# Mutating a minibinder against hypoxanthine phosphoribosyltransferase

Target, hypoxanthine phosphoribosyltransferase from Chlorellaceae: MVTQRAASLHADIGEVLLTPETIAQRVGELGRELAGDYADKRPLVVGTLKGAVVFMADLVRAIEPVPAGLSLEFIRASSYGAGTVSSGKVALGGTLAAADIAGRHVLLVEDIVDSGRTAVALVDHFKAAGAASVKMASLLSKPARRTCAYKPEYLCFEVEDKFVVGYGLDFDEQYRSLPYVGVLRPELYTGFE

Starting binder: YERPKQKLKSEKDAKDYILLKIYQINKVLKGEAGLSPEDEIEELEILIDDIQNAINFIKKERQ

Co-folded model of the target and the binder:
Amino acid sequence: MVTQRAASLHADIGEVLLTPETIAQRVGELGRELAGDYADKRPLVVGTLKGAVVFMADLVRAIEPVPAGLSLEFIRASSYGAGTVSSGKVALGGTLAAADIAGRHVLLVEDIVDSGRTAVALVDHFKAAGAASVKMASLLSKPARRTCAYKPEYLCFEVEDKFVVGYGLDFDEQYRSLPYVGVLRPELYTGFE
Amino acid sequence: YERPKQKLKSEKDAKDYILLKIYQINKVLKGEAGLSPEDEIEELEILIDDIQNAINFIKKERQ
Repeated sequence: MVTQRAASLHADIGEVLLTPETIAQRVGELGRELAGDYADKRPLVVGTLKGAVVFMADLVRAIEPVPAGLSLEFIRASSYGAGTVSSGKVALGGTLAAADIAGRHVLLVEDIVDSGRTAVALVDHFKAAGAASVKMASLLSKPARRTCAYKPEYLCFEVEDKFVVGYGLDFDEQYRSLPYVGVLRPELYTGFE
Repeated sequence: YERPKQKLKSEKDAKDYILLKIYQINKVLKGEAGLSPEDEIEELEILIDDIQNAINFIKKERQ
């Protein structure tokens, strides 16, 4: 018997913001744009685990024609407790060696950018490692909340300031596998049902 | 500078927004927001402002 939790994943979603079809169309458009922009650059495409995994997989397969020498890597941006935060730095588990980054055109792939401070620190890290260029592709962006917000050079969608899950985005490691981006019902993260 | 305000559509929407902000405040206080100590204060101030805007929306809706 399938448990109530499997049946309730969609029931936990109060609103579908982006359908699978809408996402696929935009990812296809962005993939074609990236193919042109990186055609002669041998891009190093770096996805942030775990949230960006679904977007990165679809985006890379949409980059057509594929730039010669395109390669994929993943990094893990650790939470505060695992690294240094005193200067706005982000602790990067699984970070590429500087020799792997030097001289490369880096395309960072993120699931969502909201305030931009983490994004700026990540961009600065790759620049300091000697990347020839660093740009960011993000599936989602929330409205800027500060004057120092980072704007991704490649953006699929802007979304309202809501608790979004699906297409790789999670709450407590759940909902990543939903094929859409939706708004999580408040009862699920406030403890009220 | 004036931050864009969340577009609220109903009293329920405003209450749900407040609940989101309460969740975010808890993450900041637990040290789970990935912020420096200085940035934590600024984030809390922003979250409180977001809540106040939602409260103001509710007041207007009830008039």

All structures and binding outcomes here came from computational prediction, and none was measured.

## Design 1: R3W

With R3W made in the starting binder, our first template, predicted binding was comparable. Arg3, in the binder's N-terminal loop, had rested against the target's Arg145. The pose shifted, and the bulky tryptophan lay against target Ser141, Pro143, Cys148 and Glu158 instead, for no net benefit. The template stayed unchanged.

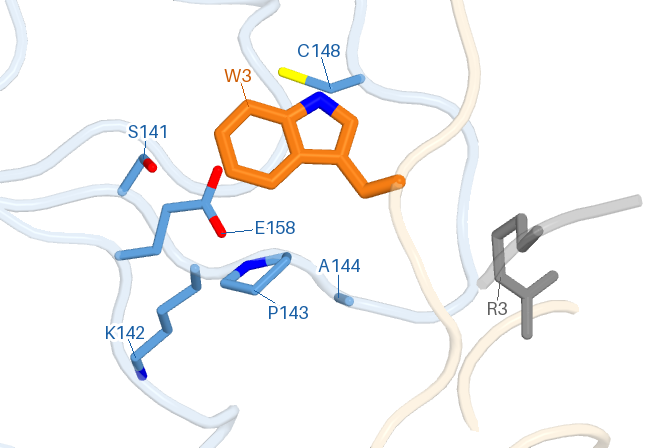
R3W near target Ser141, Pro143, Cys148 and Glu158, with the old binder overlaid on the new pose, the old side chain gray, the new one orange and target residues blue. Dashes in these pictures mark polar contacts in a single prediction; the text counts only contacts that most of the models share.

## Design 2: Y23I, G34V and D50Q

Per the predictions, Y23I, G34V and D50Q together appeared to compromise binding. On the binder's first helix, Tyr23 had nestled among target Phe163, Phe171 and Tyr189, whereas isoleucine reached only Tyr189. On the second helix, Gln50 traded a salt bridge to target Arg145 for a hydrogen bond to the Ala144 backbone. Val34 made no lasting contact. Either the aromatic or the ionic loss could have mattered.

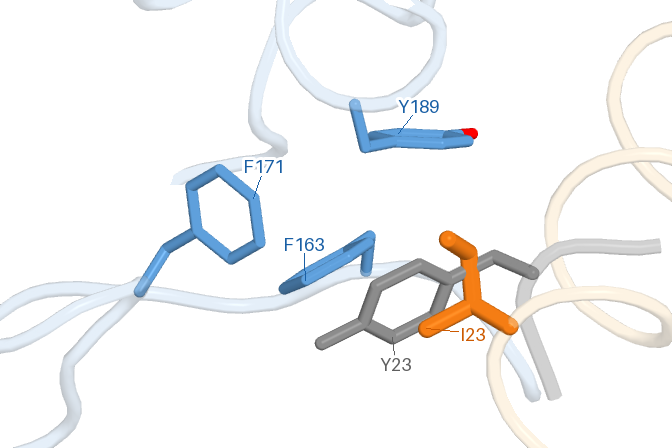
Y23I beside target Phe163, Phe171 and Tyr189.

## Design 3: K7E, K21V and L35Q

Engineered into the template, K7E, K21V and L35Q loosened modelled binding. Valine could not keep the salt bridge from binder Lys21 to target Asp161, and Glu7 brought a negative charge near target Glu160. Gln35 lost the leucine's faint contact with target Tyr80. The charge changes were plausible culprits, though neither was isolated.

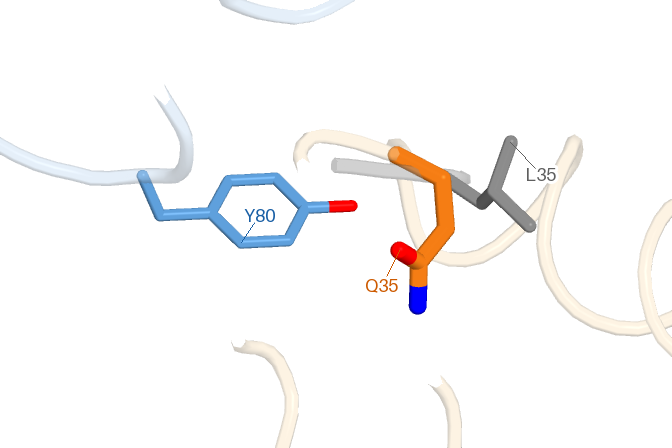
L35Q near target Tyr80.

## Design 4: D16L

In our computational screen, D16L was predicted to weaken binding greatly. Asp16, on the binder's first helix, had sat against target Pro186. Leucine might seem a natural partner for a proline ring, yet the mutant could not be placed reliably on the target. The old contact did not explain so large a loss.

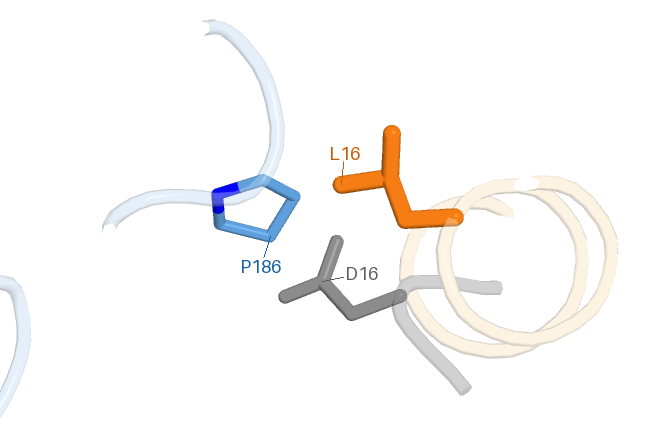
D16L with target Pro186.

## Design 5: L20A

With L20A, binding was expected to be poorer. Binder Leu20 had spanned target Lys162, Phe163 and Tyr189, but alanine's methyl group touched only Tyr189. The hydrogen bond from binder Tyr17 to target Asp161 also disappeared. This patch apparently needed a side chain large enough to cover it.

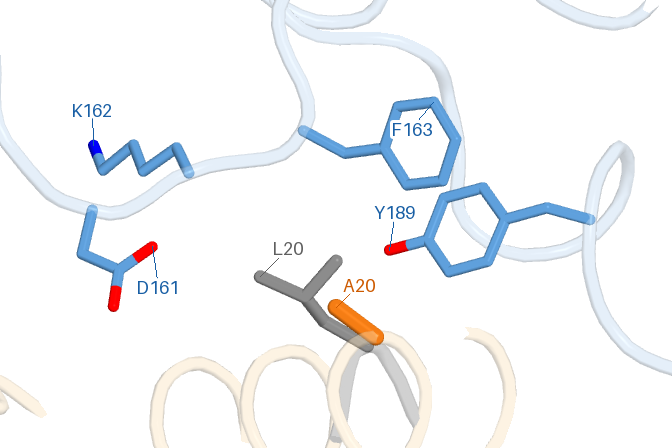
L20A facing target Asp161, Lys162, Phe163 and Tyr189.

## Design 6: R3Q

By the calculations, R3Q appeared to be neutral. Glutamine lay against target Glu158, leaving the arginine's contact with Arg145 behind. Like tryptophan, it suggested that binder position 3 was tolerant in this template, which we kept.

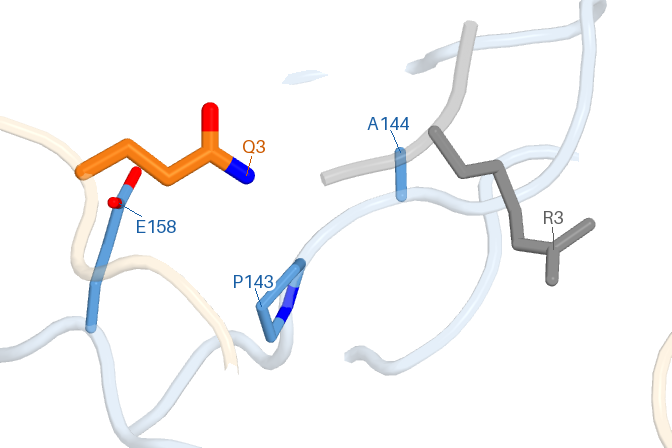
R3Q near target Pro143, Ala144 and Glu158, with the old binder overlaid on the new pose.

## Design 7: E43Q

Introduced into the template, E43Q loosened predicted binding. Glu43, on the binder's second helix, had formed salt bridges with target Arg145 and Arg146. Glutamine, similar in size but uncharged, held on to neither, which pointed to the negative charge as the useful feature.

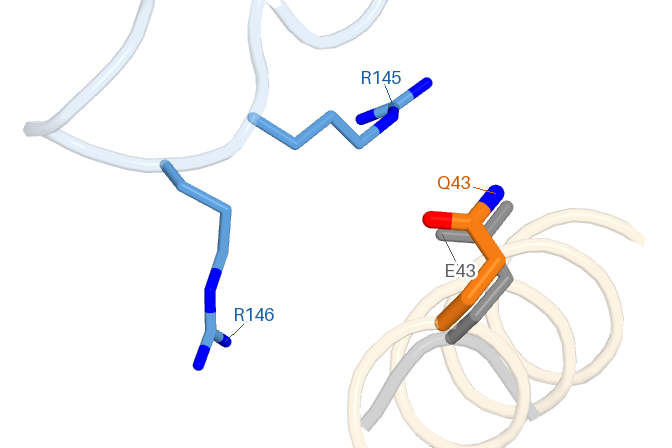
E43Q beside target Arg145 and Arg146.

## Design 8: S36M

In the screen, S36M was predicted to strengthen binding, and this design became the template. Like the serine, this loop methionine only grazed target Ser86, so its own contact explained little. Elsewhere, binder Tyr1 gained target Cys148 and Ala149, and Arg3 hydrogen-bonded to the target's Ala144 backbone, while some salt bridges from the second helix lapsed. The benefit may have been indirect.

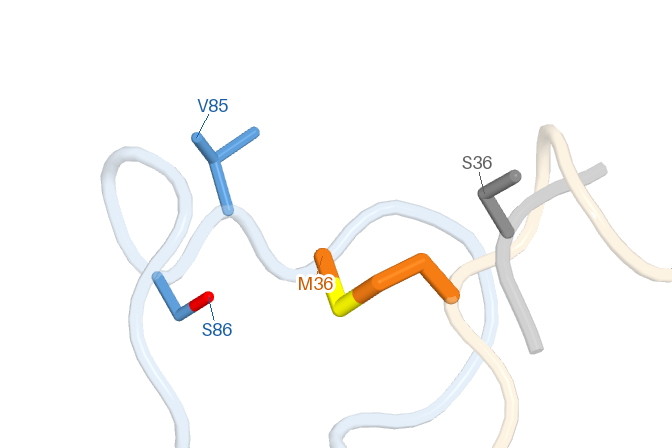
S36M near target Val85 and Ser86.

## Design 9: K7E and L20Y

With K7E and L20Y, predicted binding was better, and both mutations were carried forward. Binder Tyr20 kept the leucine's contacts with target Lys162, Phe163 and Tyr189, added Asp161, and hydrogen-bonded to Lys142. A ring tipped with a hydroxyl plausibly suited this aromatic patch with its charged rim. Position 7 had no stable contact before or after, although its contribution could not be excluded.

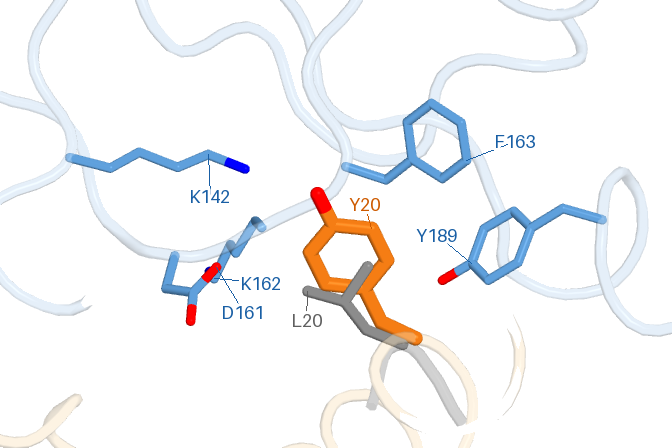
L20Y among target Lys142, Asp161, Lys162, Phe163 and Tyr189.

## Design 10: Y17H and E43M

Per the modelling, Y17H with E43M appeared to compromise binding. Binder His17 still touched target Asp161 but lacked the tyrosine's hydrogen bond. Met43 lay against target Arg145 without the salt bridges that Glu43 made to Arg117 and Arg145 in this template. That echoed E43Q, though His17 may have shared the cost.

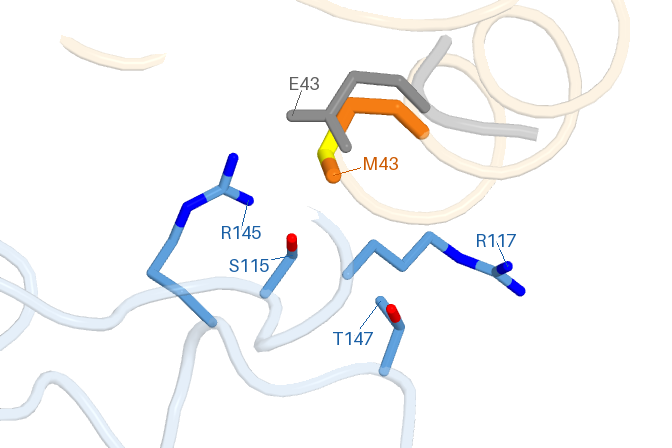
E43M near target Ser115, Arg117, Arg145 and Thr147.

## Design 11: R3H and E42D

Built into the template, R3H and E42D loosened computed binding. Binder His3 stayed against target Arg146 but lost the hydrogen bond to the Ala144 backbone. Asp42 kept its charge yet dropped the salt bridge to target Arg117, probably because aspartate is one carbon shorter than glutamate.

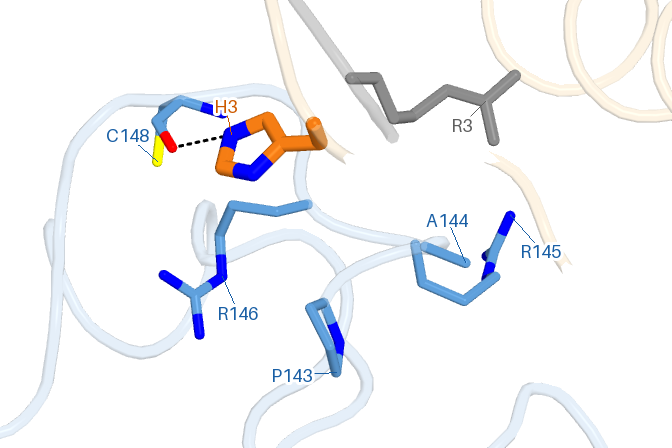
R3H beside target Ala144, Arg145 and Arg146.

## Design 12: P4A, K5R and N56D

In our screen, P4A, K5R and N56D were together predicted to weaken binding. Binder Ala4 touched target Pro143 as the proline had, Arg5 lost a glancing contact with target Ala144, and position 56 remained unengaged. The second helix gained salt bridges, but binder Tyr1 left target Cys148 and Ala149, and Arg3 lost its bond to Ala144. A disturbed N-terminal loop was a possible cause.

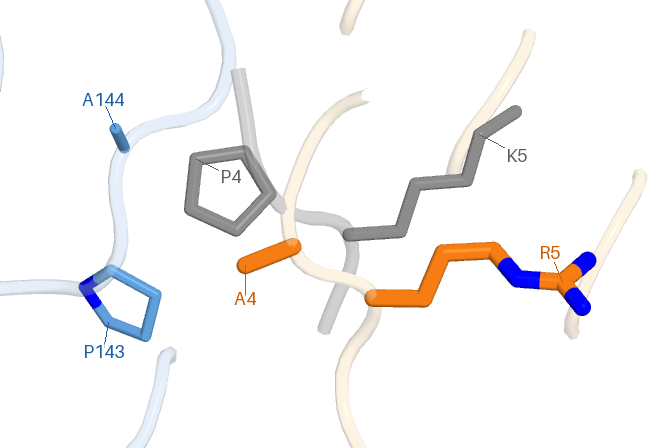
P4A and K5R near target Pro143 and Ala144.

## Design 13: P4A and Y20L

With P4A and Y20L, binding was expected to be far poorer. Restoring leucine removed binder position 20's hydrogen bond to target Lys142 and its contact with Asp161. The pose moved, Ala4 only brushed target Pro143 and Glu158, and binder Tyr1 came away from target Thr147, Cys148 and Ala149. This supported a role for Tyr20, although P4A confounded the comparison.

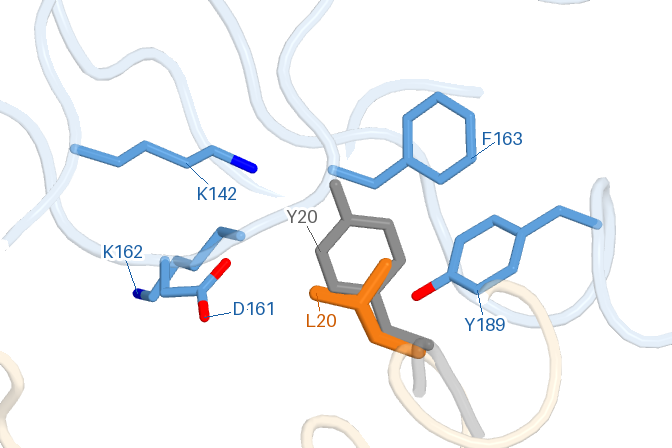
Y20L among target Lys142, Asp161, Lys162, Phe163 and Tyr189.

## Design 14: Y1H, L19G and Y20W

According to the predictions, Y1H, L19G and Y20W appeared to compromise binding. Binder His1 retained the tyrosine's contacts. Trp20 covered the same patch as Tyr20, but hydrogen-bonded to target Asp161 in place of Lys142. Gly19 largely gave up the leucine's contact with target Thr190, and glycine tends to destabilize helices, so tryptophan was not necessarily responsible.

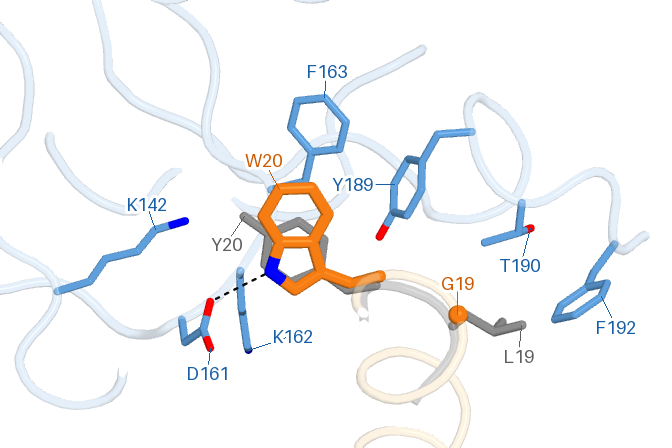
Y20W and L19G near target Lys142, Asp161, Phe163, Tyr189 and Thr190.

## Design 15: K5R

Placed alone in the template, K5R loosened predicted binding. Binder Lys5 had only skimmed target Ala144, and arginine found no lasting partner. The pose shifted, and Tyr1 and Arg3 lost the same contacts as in design 12, suggesting that this conservative mutation could have accounted for that result too.

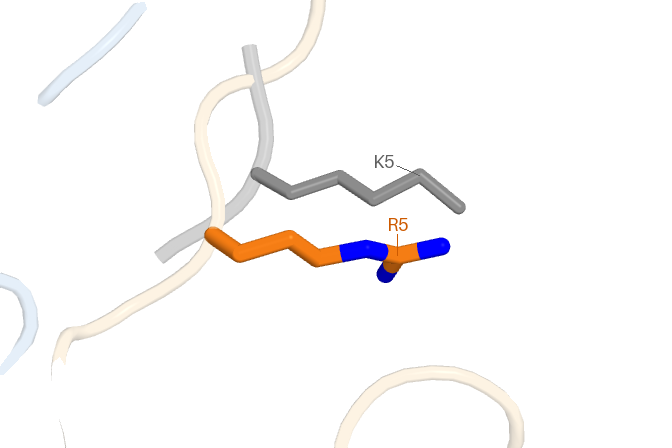
K5R, with no target residue close enough to be drawn.

## Design 16: Y1L and Y17K

In the computational screen, Y1L with Y17K was predicted to weaken binding. Binder Tyr1 had lain along the target loop from Arg146 to Ala149, whereas leucine moved to Lys151. Lys17 formed a salt bridge with target Asp161, but the pose changed and binder Glu42 lost target Arg117. Since histidine had kept the loop contacts, a flat ring may have been what held position 1 there.

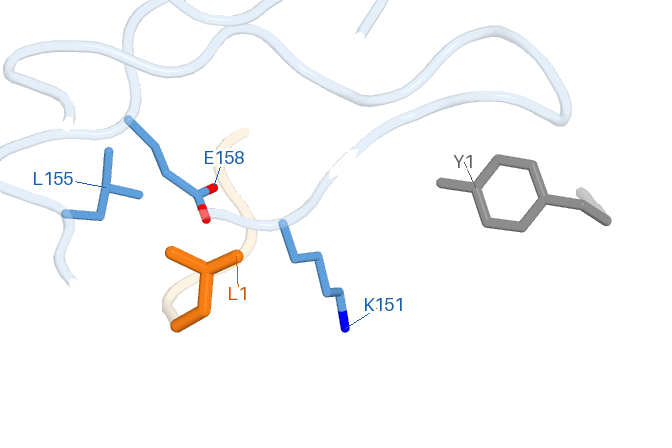
Y1L near target Lys151, Leu155 and Glu158, with the old binder overlaid on the new pose.

## Design 17: P4A, M36S and N56D

With P4A, M36S and N56D, predicted binding was better, and all were kept. Binder Ala4 preserved the contact with target Pro143. Met36 had rested on target Gly81, while the restored serine only grazed Tyr80 and Ser86. Asp56 made no persistent contact. These contacts did not explain the gain, but reversing the once helpful S36M suggested that a mutation's value depended on its background.

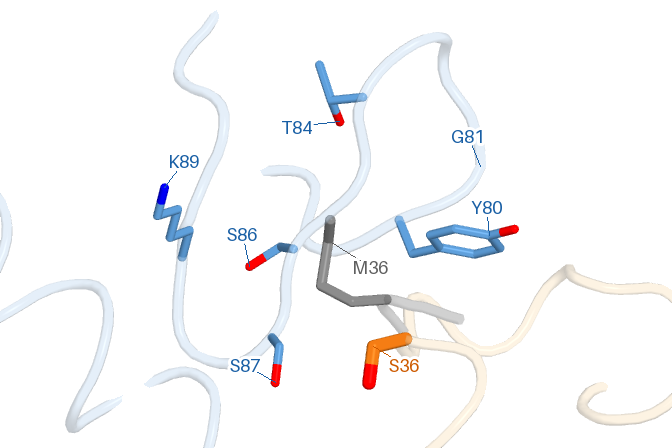
M36S near target Tyr80, Gly81 and Ser86.

## The final design

Design 17 was the best overall, carrying P4A, K7E, L20Y and N56D. Its interface was modelled with confidence, and its predicted binding was far better than the starting binder's.

Final sequence: YERAKQELKSEKDAKDYILYKIYQINKVLKGEAGLSPEDEIEELEILIDDIQNAIDFIKKERQ

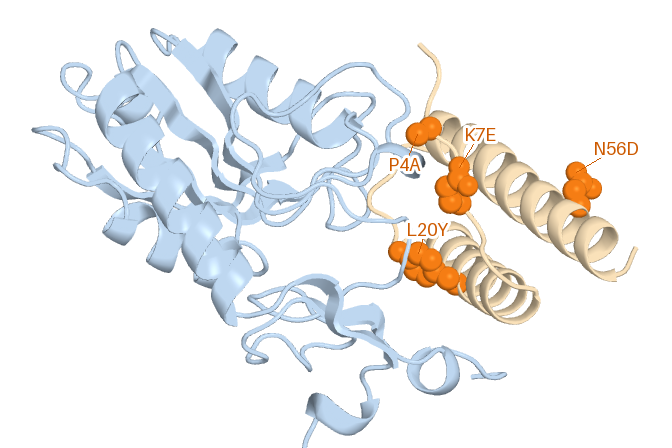
The final complex, with the target pale blue, the binder pale orange and side chains that differ from the start as orange spheres.

## What this target wanted from a binder

On the binder's first helix, the predictions favored large side chains over target Phe163 and Tyr189: Tyr20, which also hydrogen-bonded to Lys142, and Tyr23, which also reached Phe171. Binder Tyr17 and Lys21 supplied polar partners for target Asp161.

On the second helix, they favored acids facing the target's arginines: binder Glu42 for Arg117, and Glu43 and Asp50 for Arg145. In the N-terminal loop, they favored a ring at position 1 along target Arg146 to Ala149, with binder Arg3 bonded to the target's Ala144 backbone.

The clearest things to avoid, each tested alone, were leucine at binder position 16, alanine at 20, removing the charge at 43, and arginine at 5. Most other preferences rested on combined mutations and were less certain.